Editing a nanobody against a Moraxella GPW/gp25 family protein

The target is a GPW/gp25 family protein from Moraxella.

Target sequence: MISRHDGQVMSHIDQIRQSITDILTTPVGSRVMRRDYGSLLPELIDRPIDDVLILQAYSAIYTALLRWENRVIIEAISIGQVKQGILEVRLYAHLAEFGVDGVLDVGVALS

Starting nanobody, numbered sequentially along the chain: QVQLVESGGGLVQPGRSLRLSCAASGYKISLYETAWYRQAPGKQRELVASIFSVGKPLYADSVKGRFTISRDNGKNTVYLQMNSLKPEDTAVYYCNVNNSDYWGQGTQVTVSS

This is the structural model for those sequences.
């Protein structure tokens, strides 16, 4: 775990980004001791993204983060390009603990 | 296929306004993020404003309070209203979807007395 440097807020934001990355990358049902943990996103993006798939992807991201990462409130999602097996996701989020809004960039590895 | 056509640029005096248009085809602007970028001579292209699929705008600090991004989903068109223009806003303005590698010709904005 990255403990921090002079920017304690940045260390906590990095931990939140790592948590989000883990949640979105982990297929629901894939963890032995917590089978409901993760998201449906890995199952959805095994084919080219079209208009229907992107709406399903937004829903999968919102519902997973609402359940598993309560330190953020997601206000908007942008799903970018797949590059080298990684889906780019941008999250406009409110970090209530710190009273700040910002964009979190997350790469979701695809199996 | 995605096409983005920028228009509305011109030569204006400082303090005046311009409205840029980005006519999009090949995707629905209501489902994807669309953004305005600008590039001045000798400088790197920089994000100016974006609008997320849900309609949430995001602005660079240098344009907050002066520029407004908006859209008309029925016309599949994204707009950039640029008020209180400064010489520093002189650039070619481009729109882009989903941080893609596609870039159109852009539209020139020149702010000069």
């Amino acid at each position: 775990m990255i403990s921090r440097h002079d920017g304690q807020v940045m260390s906590h934001i990095d931990q939140i980004r790592q948590s989000i990355t883990d949640i979105l990358t982990t297929p629901v049902g894939s963890r032995v001791m917590r089978r409901d943990y993760g998201s449906l996103l890995p199952e959805l993006i095994d084919r080219p993204i079209d208009d229907v798939l992107i709406l399903q992807a937004y829903s999968a991201i919102y519902t997973a983060l609402l359940r598993w990462e309560n330190r953020v409130i997601i206000e908007a999602i942008s799903i970018g390009q797949v590059k080298q097996g990684i889906l780019e996701v941008r999250l406009y989020a409110h970090l209530a603990e710190f009273g700040v809004d910002g964009v979190l960039d997350v790469g979701v590895a695809l199996s | 296929q995605v096409q983005l056509v920028e228009s509305g640029g011109g030569l204006v005096q400082p303090g005046r306004s311009l409205r840029l248009s980005c006519a999009a085809s090949g995707y629905k602007i209501s489902l994807y993020e669309t953004a305005w970028y600008r590039q001045a001579p000798g400088k790197q292209r920089e994000l100016v404003a974006s609008i997320f699929s849900v309609g949430k705008p995001l602005y660079a600090d240098s344009v907050k309070g002066r520029f407004t991004i908006s859209r008309d989903n029925g016309k599949n068109t994204v707009y950039l209203q640029m008020n209180s223009l400064k010489p520093e806003d002189t650039a070619v303005y481009y729109c882009n979807v989903n941080n893609s590698d596609y870039w159109g010709q852009g539209t020139q904005v020149t702010v000069s007395s």

All structures and binding effects here are computed predictions, and experiments might show otherwise.

1. With V54F, L58K and N98G, the predicted complex is about as tight as that of the starting design, which remains the reference, the best design so far. In CDR2, V54 rests on target A76, whereas F54 reaches target Y58, Y62 and I77 and pairs backbones with I77. K58 trades contact with target V103 for a salt bridge to E75. In CDR3, G98 gives up hydrogen bonds to target I79 and Q81. The binder shifts, losing the links from its Y32 and E33 to target D51 and R90, so gains and losses may cancel.

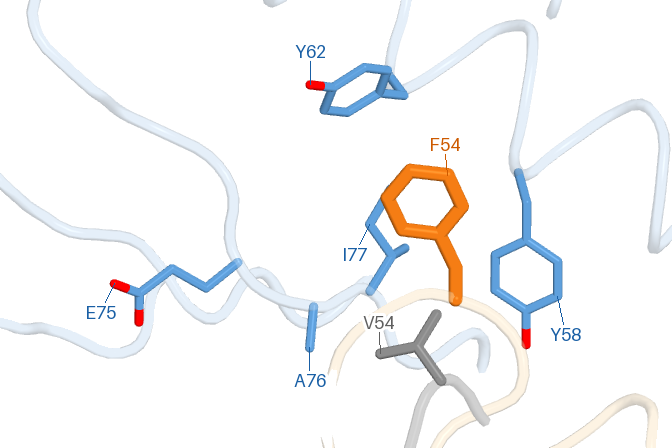
V54F beside target Y58, Y62, A76 and I77, with the old side chain gray, the new one orange and target residues blue. These views use one predicted model apiece and draw its polar contacts as dashes; the text counts only contacts that most of the models share.

2. The variant with Y32H, K56R and L58F is modelled as a weaker binder than the reference. In CDR1, H32 still lies against target I54 but lacks the tyrosine's hydrogen bond to D51. R56 keeps the salt bridge to target E75 while leaving A76, and F58 covers target Y92 and V103 as leucine does. Histidine's shorter reach may contribute, although trial 1 loses the same bond at no net cost.

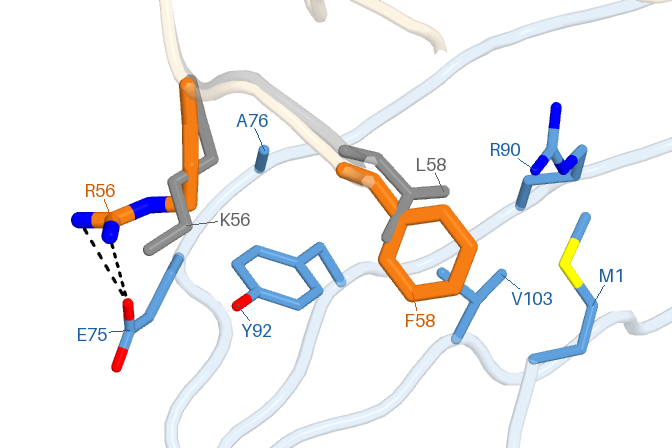
K56R and L58F beside target E75, A76, Y92 and V103.

3. Together, L31Y, S53T and K56F greatly reduce predicted affinity. In the reference, binder L31 sits against D51 and L55 on a target helix, binder S53 meets target Y58, and binder K56 pairs with target E75. The variant cannot be placed reliably, so its contacts are unknown. Lost charge pairing and crowding at the helix are both plausible causes.

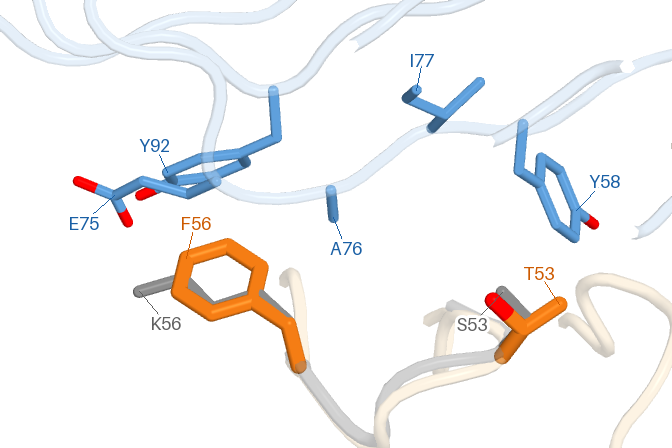
K56F and S53T laid onto the reference pose, near target Y58, E75 and Y92.

4. S53I, S100T and D101E seem, in the model, to hurt binding severely. I53 touches target Y58 as serine does, T100 stays peripheral, and E101 loses a glancing contact with target K83. Elsewhere, hydrogen bonds disappear between binder Y32 and target D51, and between binder N98 and target I79 and Q81. A bulkier residue at 53 may unsettle the fit, but its effect is not isolated.

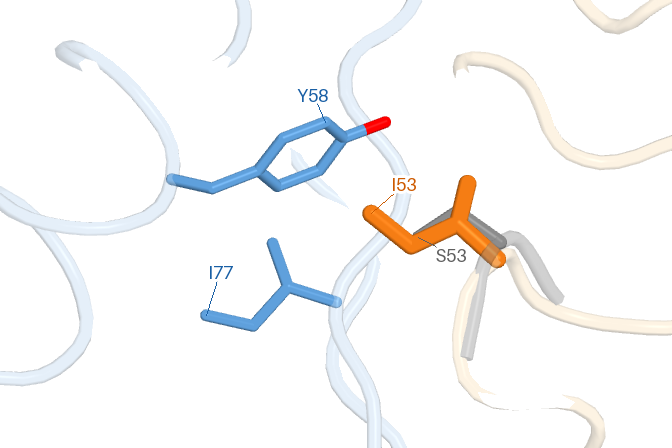
S53I beside target Y58 and I77.

5. The complex bearing Y32D, L58G and N99G is predicted to be far looser than the reference. No dependable pose emerges. Aspartate at 32 would put a negative charge near target D51, the tyrosine's hydrogen-bond partner, and glycine at 58 removes the side chain covering target Y92 and V103. Binder N99 has little contact to lose, though glycine could make CDR3 more mobile.

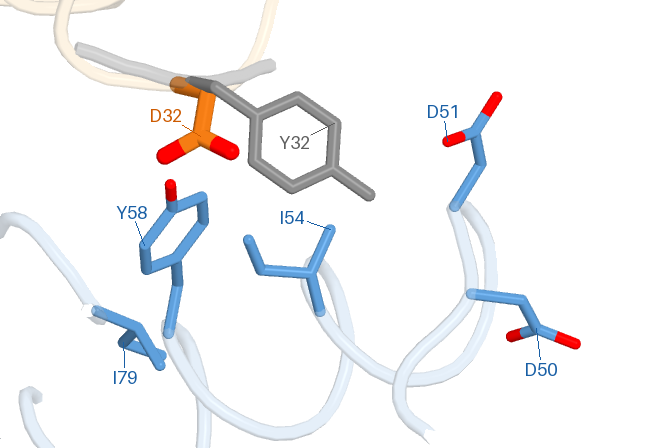
Y32D laid onto the reference pose, near target D50, D51 and I54.

6. Modelled with the target, the L31K and S53K variant appears a much weaker binder. Its placement is uncertain. Both original residues face the target helix, L31 at D51 and L55, and S53 at Y58. Although D51 offers a countercharge, much of this surface is nonpolar and probably accommodates long, charged side chains poorly.

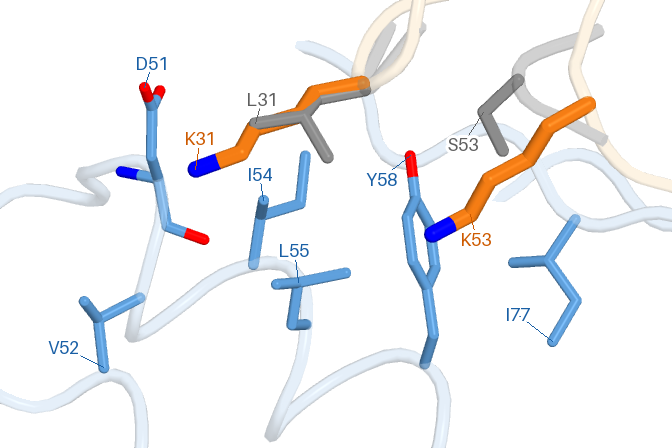
L31K and S53K laid onto the reference pose, near target D51, L55 and Y58.

7. The combination of L31I, K56R and N99T enhances predicted affinity, and this design becomes the reference. I31 lies against target D51 and I54 instead of D51 and L55, keeping its backbone hydrogen bond to Y58. R56 preserves the contacts with target E75 and Y92. Where N99 only grazes target Q81 and E88, T99 settles on G80. Binder N98 gains a hydrogen bond to target S78, and binder D101 replaces it in bonding to target Q81. A better seated CDR3 may explain the gain, but no edit can be credited alone.

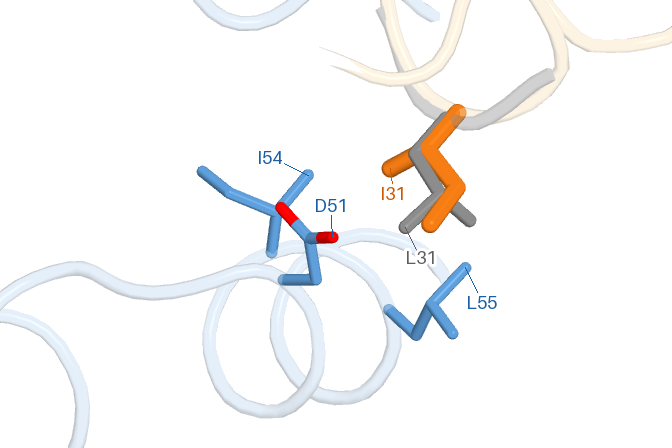
L31I beside target D51, I54 and L55.

8. Y32F, F52R and S100T are expected to impair binding badly. The model finds no convincing arrangement. In the reference, binder F52 spreads across A76, I77, S78 and Y92 on the target's strands, an uncharged patch that probably suits a phenyl ring better than arginine. F32 also lacks the hydroxyl for bonding to target D51, while binder S100 only brushes target Q81.

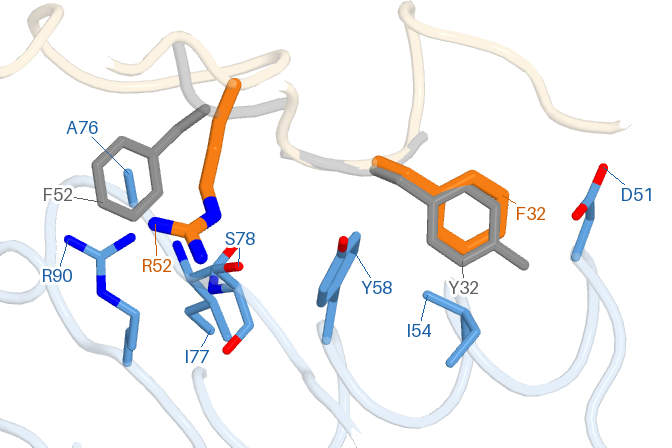
Y32F and F52R laid onto the reference pose, near target D51, I54, A76 and S78.

9. With Y32H, F52L and R56H, the computed complex is much looser than the reference. The new contacts cannot be assigned with confidence. Leucine keeps position 52 hydrophobic but lacks the broad ring, and a mostly neutral histidine is unlikely to replace the salt bridge from binder R56 to target E75. Y32H may again cost the bond to target D51.

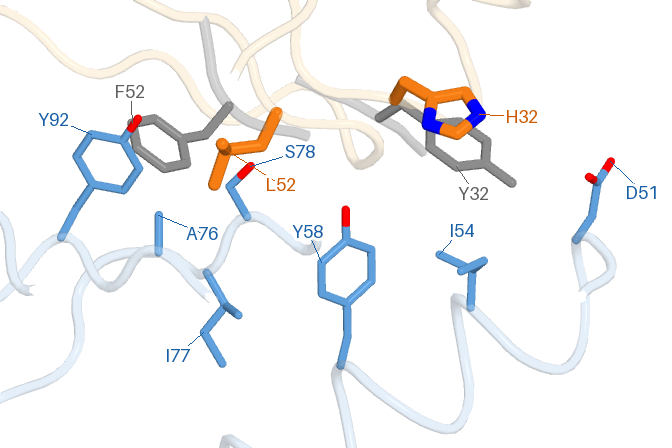
F52L and Y32H beside target D51, I54, A76 and Y92.

10. The variant carrying E33D, F52M and D101L is predicted to be a far weaker binder. It has no well-defined pose. Binder E33 normally bonds to target S78 and pairs with R90, which the shorter aspartate may struggle to reach. Flexible methionine may cover the target's strands less well than F52, and leucine has no polar side chain to replace binder D101 at target Q81.

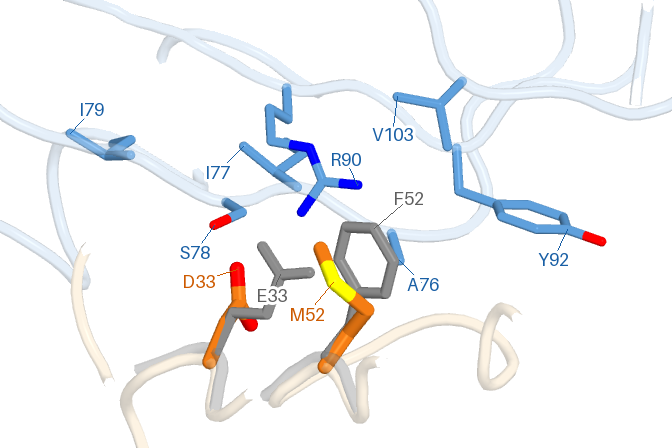
F52M and E33D laid onto the reference pose, near target S78, R90 and Y92.

11. The I31R and S50L edits sharply lower computed affinity. The binding geometry is unresolved. Arginine replaces a compact hydrophobe against target D51 and I54, and, as in trial 6, a positive charge near D51 brings no evident benefit. Binder S50 barely reaches target R90, so leucine there might crowd the pairing of R90 with binder E33.

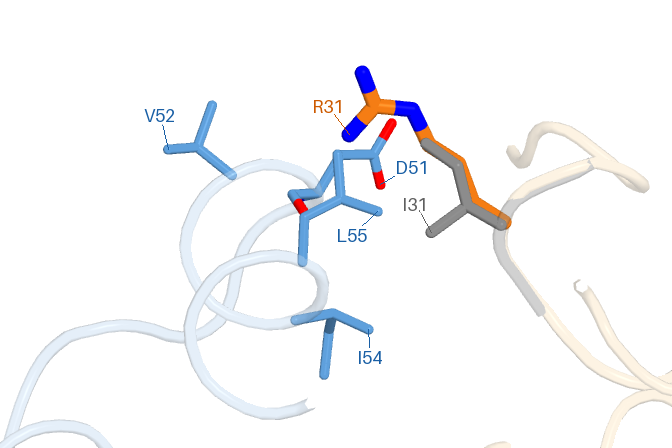
I31R laid onto the reference pose, near target D51, I54 and L55.

12. R56P and T99N appear very damaging to modelled binding. Proline loses the salt bridge to target E75 and the contact with Y92, while N99 leaves target G80 and bonds through its backbone to K83. The binder moves, separating its Y32 from target D51 and breaking the salt bridge between its E33 and target R90. Since the starting design accommodates N99, proline, which is uncharged and constrains the backbone, is the likelier cause.

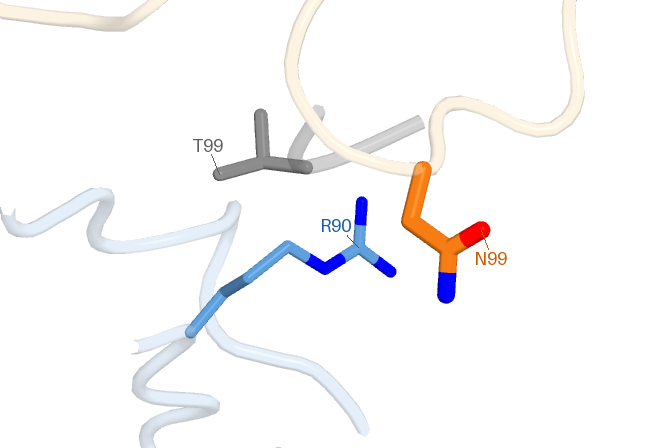
T99N near target R90, with the earlier binder laid onto the new pose.

13. The complex formed with R56S and N98P is expected to be far looser than the reference. S56 scarcely reaches target E75 and no longer rests on Y92, and P98 forfeits hydrogen bonds to target S78 and the I79 backbone. The pose changes, again breaking the links to target D51 and R90. New contacts from binder V54 to target Y58 and I77 apparently cannot offset polar losses in all three loops.

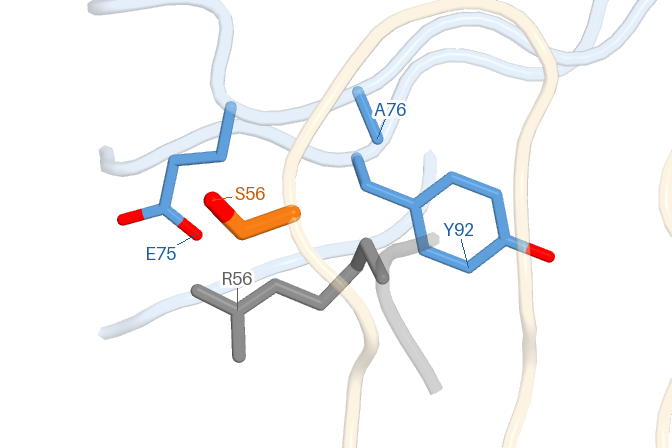
R56S beside target E75, A76 and Y92.

14. In the model, the Y32W, S50R and F52I variant binds much more weakly. No trustworthy structure is available to explain this. Tryptophan may be too large for the tyrosine's place by target D51 and I54, and R50 would bring a like charge toward target R90. Branched isoleucine probably covers less of the target's strands than F52.

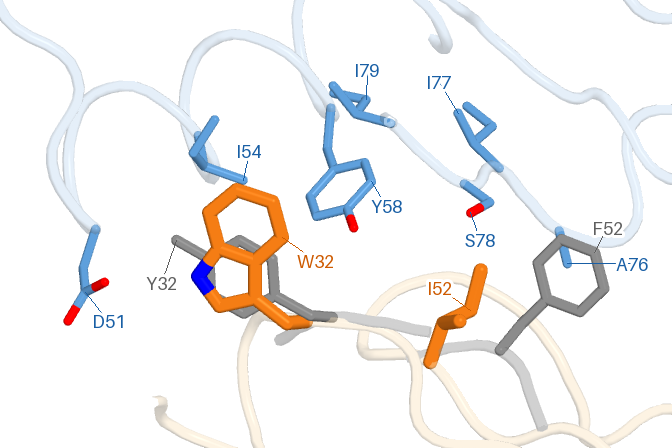
F52I and Y32W beside target D51, I54, A76 and I77.

15. F52I and R56S together cause a large drop in predicted affinity. The pose is again indeterminate. Both original side chains lean on target Y92, with F52 also covering A76 through S78 and R56 pairing with E75. Shrinking both plausibly removes much of the hold that CDR2 has on these strands.

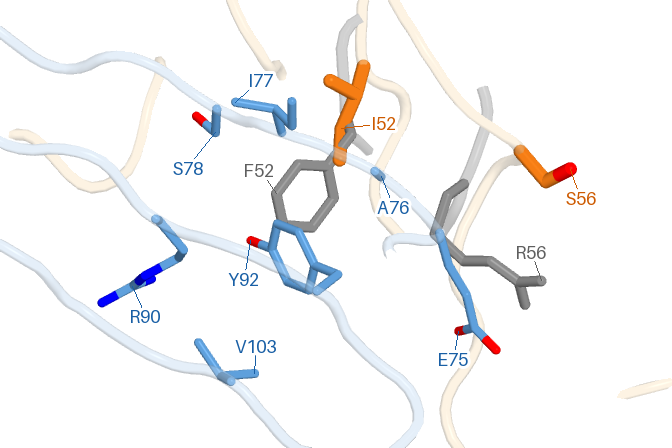
F52I and R56S beside target E75, A76, S78 and Y92.

16. I31L and S100Y are predicted to help binding, and both are carried forward. The restored leucine lies against target D51 and L55 again. Whereas S100 only skims target Q81, Y100 forms a hydrogen bond to the backbone of I49 in a target loop. Binder T99 now rests on I49 too and bonds to the backbone of target I79, which binder N98 releases, while binder D101 packs against target Q81. The longer reach of tyrosine may anchor CDR3, although its effect is not separated from that of I31L.

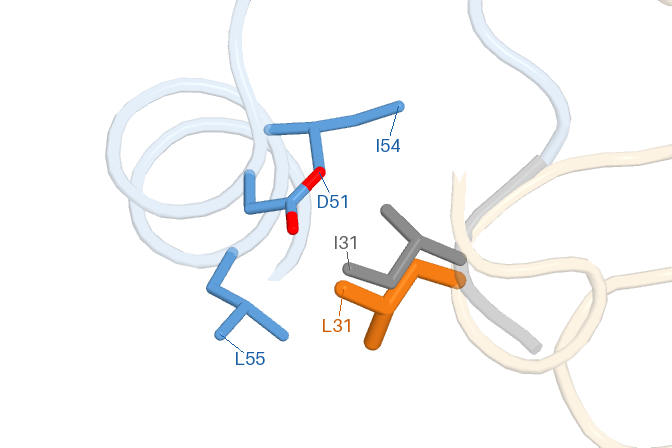
I31L beside target D51, I54 and L55.

The best design overall comes from trial 16. It differs from the start by K56R, N99T and S100Y, is predicted to bind more tightly, and has a confidently modelled interface.

Final sequence: QVQLVESGGGLVQPGRSLRLSCAASGYKISLYETAWYRQAPGKQRELVASIFSVGRPLYADSVKGRFTISRDNGKNTVYLQMNSLKPEDTAVYYCNVNTYDYWGQGTQVTVSS

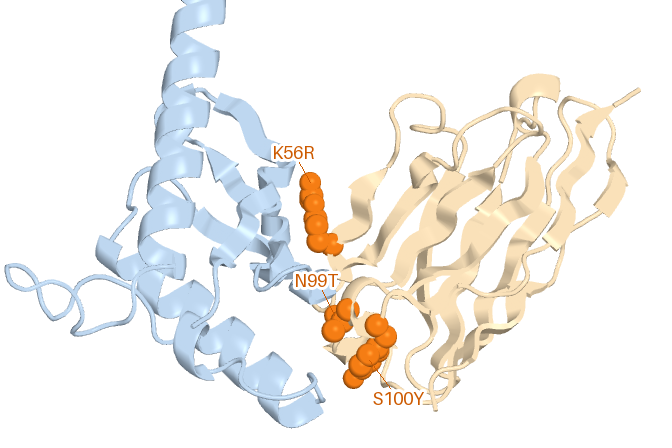
The whole final complex, with the target pale blue, the binder pale orange and the side chains that differ from the start as orange spheres.

Because every trial combines edits, preferences at single positions remain inferences. Against the target helix, the predictions favor leucine or isoleucine at binder position 31, a tyrosine at 32 that meets target D51 and I54, and a small serine at 53 beside target Y58. Against the strands, they favor the ring of binder F52 over target A76 through S78 and Y92, flanked by complementary charges: binder E33 for target R90, and arginine or lysine at 56 for target E75. Binder positions 54 and 58 seem more adaptable. In CDR3, the favored arrangement has N98 bonding to target S78, with T99 and Y100 engaging the target backbone at I79 and I49.

The predictions disfavor designs that replace F52 or Y32, put a positive charge at 31, enlarge 53, or remove the positive charge at 56. They favor preserving this chemistry in CDR1 and CDR2 while adding packing and hydrogen bonds through CDR3.